# Shaping a minibinder for a bacterial GTP-binding protein

The starting design is a 75-residue minibinder that rests against a helical surface of its target, a GTP-binding protein from Pseudomonadota (the sequence here may be one domain of it). All structures and binding effects are computed rather than measured, so they may be mistaken.

Target sequence: MPLEHHPLNREFPEFKDTMRSLLQSDAHFARLAGEYQTLDSRIYEVEDGNQALDDSVLHGLKVQRVALKDEIARILKGAKG

Starting design: SERERRETYAAIAADVVGFRLLLEMMEPGDESGMRAAARSFRRIMARIRRAYERGLLSREQARELTSRLPAALQQ

The binder's first helix supplies most of the interface. Its A14 lies against target E35, D15 forms a salt bridge with target R31, and V17 covers target G34 and Q37. Binder L21, L22 and M25 gather around target L23. In the following loop, E27 pairs with target R20. On the second helix, A36 meets target Q24, while R47 sits near the similarly charged target R31. This design is the first running best.

## 1. Position 17

What happens with V to Q at position 17, in the first helix?

Result: The mutant is far inferior by the score. Binder V17 fits against target G34 and Q37, whereas the glutamine version has no reliable placement. A compact, nonpolar side chain probably suits this spot better than a long, polar one.

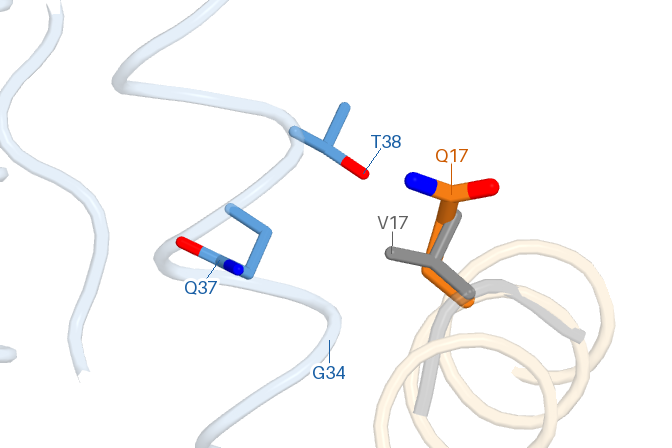
V to Q at position 17, with the old side chain gray, the new one orange, and target G34, Q37 and T38 blue. Only one of the repeated predictions is pictured each time, with dashes for its possible hydrogen bonds; the discussion ignores those that don't recur across predictions.

## 2. Position 33

How does G to S at position 33, in the second helix, fare?

Result: Predicted affinity decreases sharply. Binder G33 only grazes target Q24, yet with serine the docking becomes uncertain. There may be little room here for a side chain.

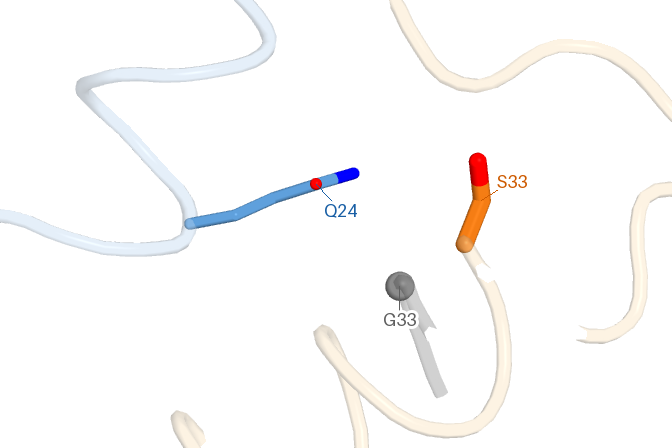
G to S at position 33, beside target Q24.

## 3. Position 33

What about G to T at position 33?

Result: The modelled interface deteriorates severely. Threonine puts a branched side chain where glycine skims target Q24, and no dependable complex emerges. Together with serine, this suggests a need for glycine's small size or backbone freedom.

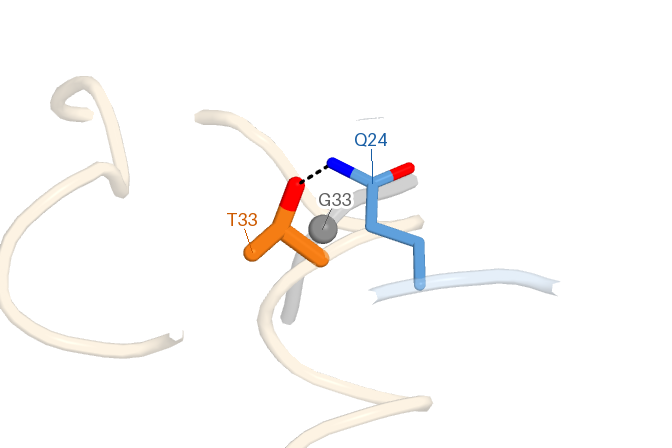
G to T at position 33, beside target Q24.

## 4. Position 22

What does L to A at position 22, in the first helix, do?

Result: Predicted affinity increases, and this mutant becomes the running best. Leucine touches target L23 and Q24, while alanine keeps only the L23 contact. A methyl group may be enough for that hydrophobic neighbor without crowding the polar Q24.

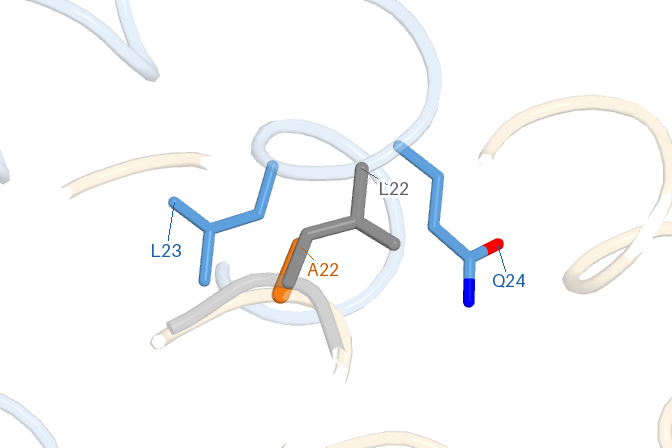
L to A at position 22, with target L23 and Q24.

## 5. Position 26

How does the loop respond to M to V at position 26?

Result: By the score, the mutant is far inferior to the running best. Binder M26 only brushes target R20 and Q24, but with valine the binder cannot be placed reliably. Such light contacts do not explain so large a loss.

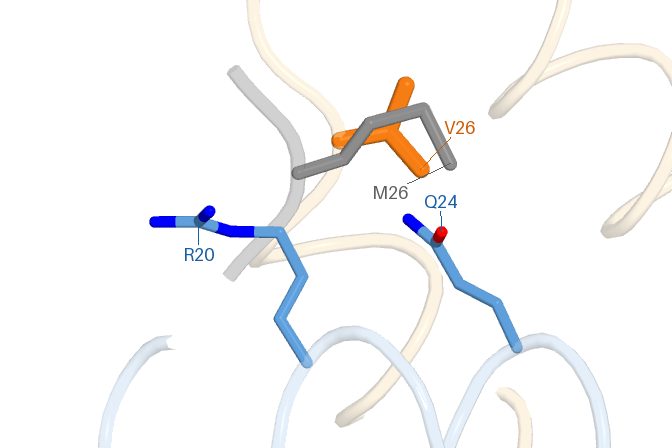
M to V at position 26, with target R20 and Q24.

## 6. Position 30

What follows from D to E at position 30, also in the loop?

Result: Predicted affinity decreases. Binder D30 hydrogen-bonds to target Q24, which glutamate scarcely contacts. The charge is the same, so the extra length probably spoils the bond's geometry. A contact gained between binder A11 and target R31 does not make up the difference.

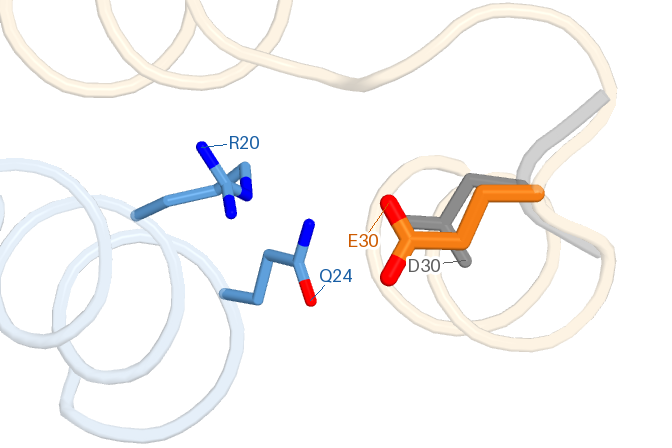
D to E at position 30, with target R20 and Q24.

## 7. Position 22

Where does A to E at position 22 lead?

Result: The modelled interface deteriorates greatly. Binder A22 rests on target L23, and the mutant has no trustworthy docking. Glutamate restores bulk and brings a charge to a hydrophobic neighbor, which may explain why small, nonpolar alanine outdoes both it and leucine.

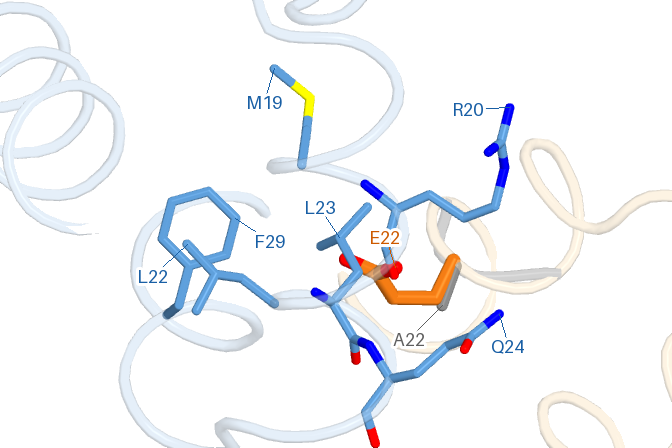
A to E at position 22, laid onto the earlier design's pose, with target residues including R20, L23 and Q24.

## 8. Positions 21 and 40

What if L to G at position 21 comes with S to T at position 40?

Result: Predicted affinity decreases steeply. In the running best, binder L21 lies against target L23 and Q37, and binder S40 just reaches target Q24. The mutant's placement is uncertain. Glycine removes a hydrophobic side chain and tends to loosen helices, but its effect cannot be separated from threonine's.

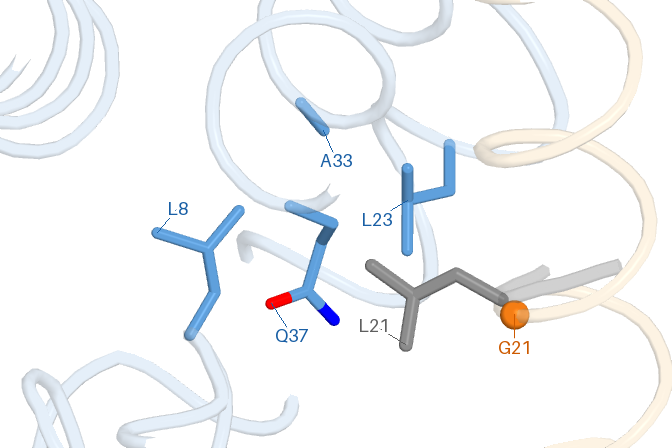
L to G at position 21, laid onto the earlier design's pose, with target L8, L23, A33 and Q37.

## 9. Positions 11 and 25

How do A to R at position 11 and M to Y at position 25 fare together?

Result: The mutant is superior by the score, and both changes join the running best. Beforehand, binder M25 touches target M19 and hydrogen-bonds through its backbone to target R20. Tyrosine keeps that bond, spreads across target N9, K16, M19, R20 and L23, and hydrogen-bonds to the backbone of N9. A broad ring with a polar tip seems well suited to this patch.

Binder R11 leans on target R31, which alanine hardly reaches, although this brings positive charges together. Binder L21 also gains contact with target A33. Neither change is tested alone, so the credit belongs to the pair.

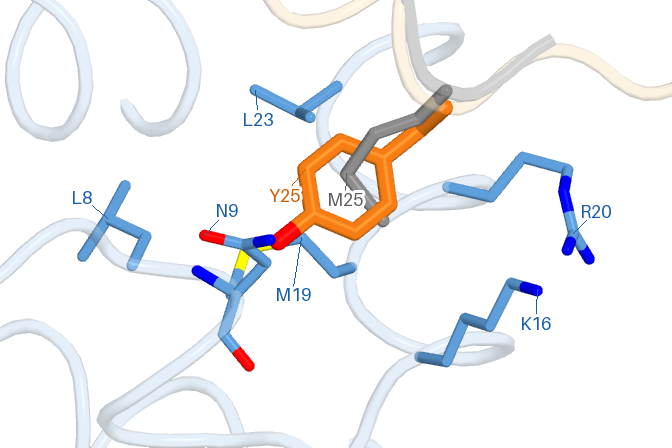
M to Y at position 25, with target L8, N9, K16, M19, R20 and L23.

## 10. Position 27

What is the effect of E to P at position 27, in the loop?

Result: The modelled interface deteriorates. Proline still touches target R20 but cannot form glutamate's salt bridge, and the backbone bond from binder Y25 to R20 disappears too. These polar losses apparently outweigh a contact gained between binder V17 and target Q37.

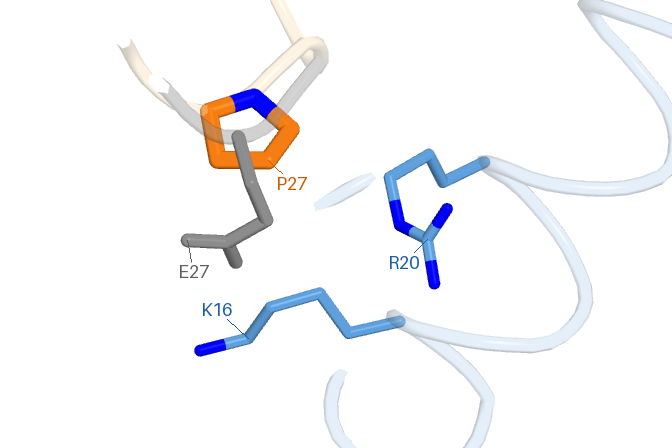
E to P at position 27, with target K16 and R20.

## 11. Position 40

What comes of S to N at position 40, in the second helix?

Result: The modelled interface improves, making this the running best. Serine makes only glancing contact with target Q24, while asparagine hydrogen-bonds to that residue's backbone. Its longer side chain likely supplies the necessary reach. The gain comes despite binder E27 now sitting near target D17, another negative charge.

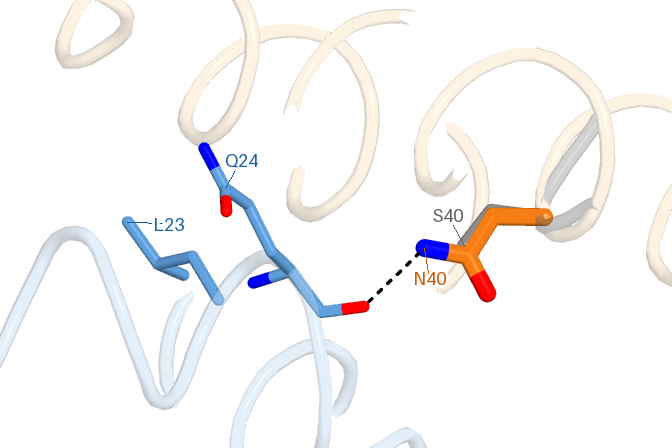
S to N at position 40, with target L23 and Q24.

## 12. Position 72

How does A to V at position 72, near the binder's end, compare?

Result: Predicted affinity is about the same, and the change is not kept. Neither residue has lasting contact with the target. Binder Y25 loses its packing against target K16 and R20, with no evident cost.

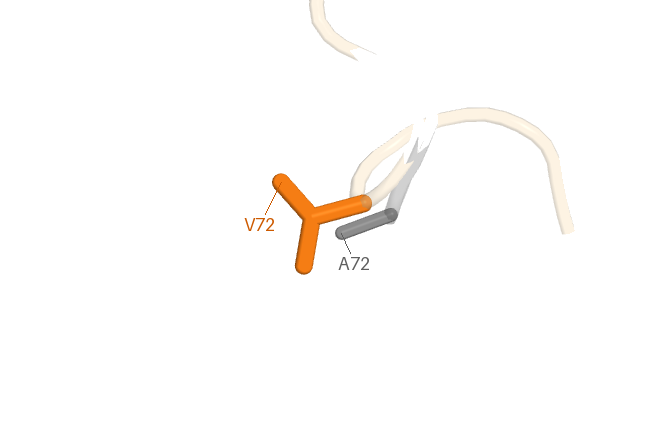
A to V at position 72, with no target residue close enough to draw.

## 13. Positions 14 and 40

What do A to Y at position 14 and N to W at position 40 do together?

Result: This mutant is far inferior by the score. Binder A14 touches target E35, and tyrosine extends that to R31, G34 and T38. Tryptophan keeps the hydrogen bond to target Q24's backbone and adds packing on target D26, A27 and A30. These contacts do not explain the loss, but they show that touching more of the target need not improve a design.

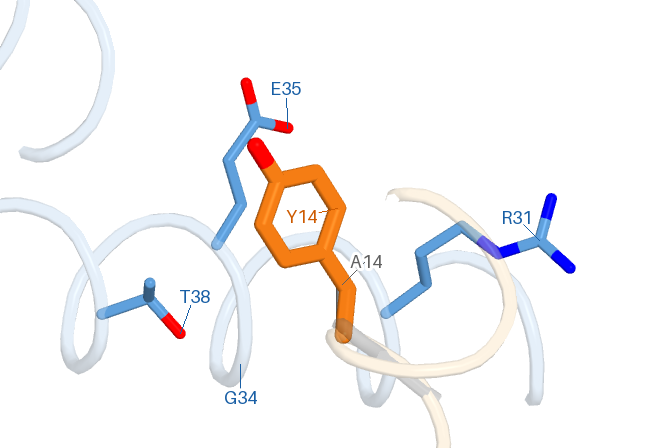
A to Y at position 14, with target R31, G34, E35 and T38.

## 14. Position 34

What happens with M to K at position 34, in the second helix?

Result: The mutant is roughly level by the score, so the running best stays. Neither side chain steadily engages the target, which probably accounts for the tolerance. Binder E27 is no longer close to target D17, without a clear benefit.

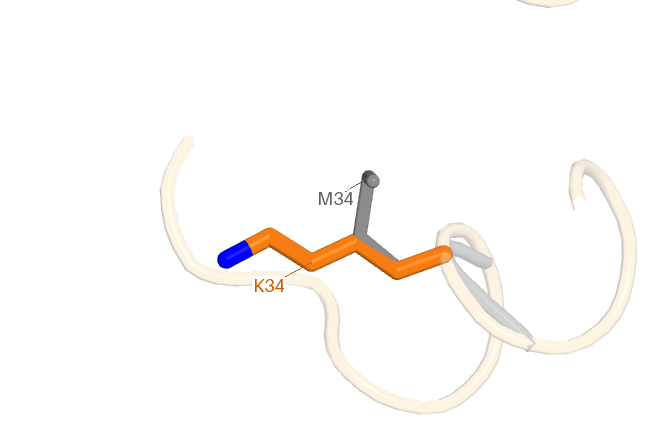
M to K at position 34, with no target residue near enough to show.

## 15. Positions 21 and 30

How does L to I at position 21 combine with D to N at position 30?

Result: A large decrease in predicted affinity follows. In the running best, binder L21 nestles against target L23, A33 and Q37, while binder D30 now only brushes target Q24. The mutant finds no convincing placement. Isoleucine shifts a branch point and asparagine removes a charge, and either or both could be responsible.

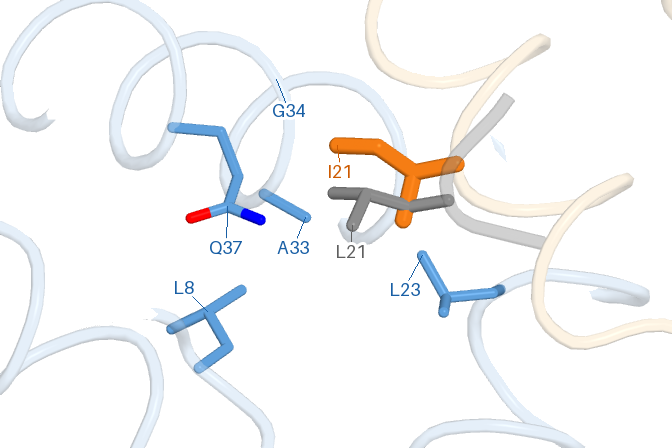
L to I at position 21, with target L8, L23, A33, G34 and Q37.

## 16. Positions 25 and 27

What about Y to S at position 25 with E to D at position 27?

Result: The modelled interface deteriorates drastically. Binder Y25 and E27 both hold target R20 in the running best, and without them the docking is uncertain. Serine is probably too small to cover tyrosine's patch, and aspartate may be too short for the salt bridge, though their effects are not isolated.

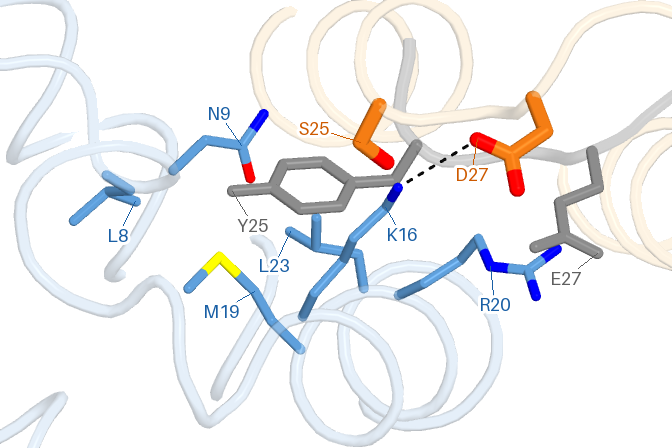
Y to S at position 25 and E to D at position 27, with target L8, N9, K16, M19, R20 and L23.

## 17. Positions 11 and 18

Where do R to P at position 11 and G to D at position 18 lead?

Result: Predicted affinity decreases greatly, and the binder sits differently. Proline gives up arginine's contact with target R31. Binder G18 lightly touches target L23, A30 and G34, whereas aspartate, in the new arrangement, meets target L23 and forms a salt bridge with target R20. Proline may disturb the first helix, and aspartate may not fit where glycine does.

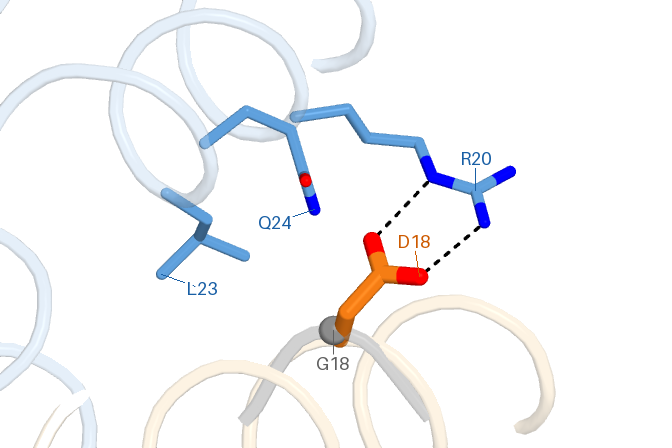
G to D at position 18, with the old binder laid onto the new pose, beside target R20, L23 and Q24.

## 18. Positions 25 and 36

What follows from Y to R at position 25 with A to Q at position 36?

Result: The score puts this mutant far below the running best. Binder Y25 covers a patch that includes target K16 and R20, and binder A36 rests on target Q24, but the mutant cannot be docked with confidence. Arginine may be repelled by those positive residues, glutamine may crowd Q24, or both.

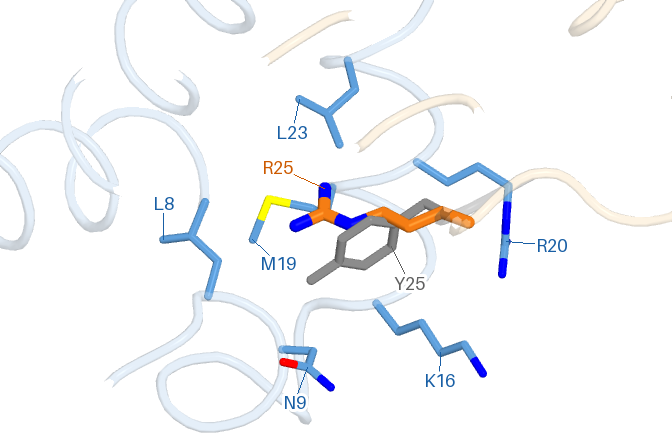
Y to R at position 25, laid onto the earlier design's pose, with target residues including N9, K16 and R20.

## The overall best and what the target wants

The overall best is mutant 11, which carries A to R at position 11, L to A at position 22, M to Y at position 25 and S to N at position 40. It is far superior to the start by the score, and its interface is predicted with confidence.

Final design: SERERRETYARIAADVVGFRLALEYMEPGDESGMRAAARNFRRIMARIRRAYERGLLSREQARELTSRLPAALQQ

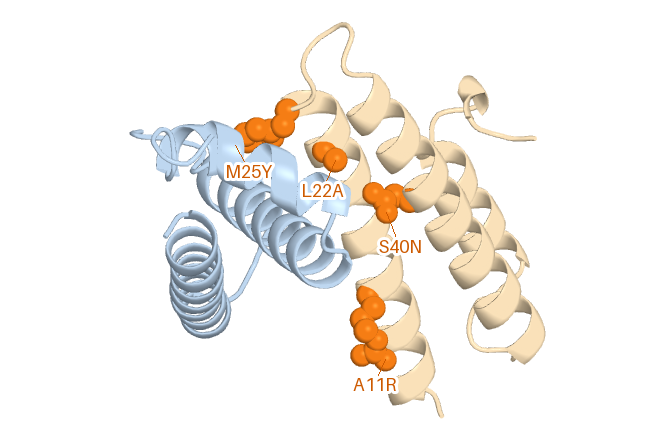
The whole final complex, with the target pale blue, the binder pale orange and the side chains that differ from the start as orange spheres.

The predictions favor a first helix with a closely fitted nonpolar face: valine at 17 against target G34, and leucine at 21 with a small alanine at 22 against target L23. Tyrosine at 25 adds broad packing and a hydrogen bond to target N9, though its benefit is seen only alongside arginine at 11. Around this core, they favor polar side chains of suitable reach, with glutamate at 27 for target R20, asparagine at 40 for the backbone of target Q24, and aspartate over glutamate at 30. Binder D15 retains its salt bridge with target R31, but its importance is untested.

The predictions disfavor glutamine at 17, bulk or negative charge at 22, valine at 26, proline at 27, and serine or threonine in place of glycine at 33. Paired changes argue, less directly, for keeping positions 14, 18 and 36 small and for leaving binder L21 and Y25 in place.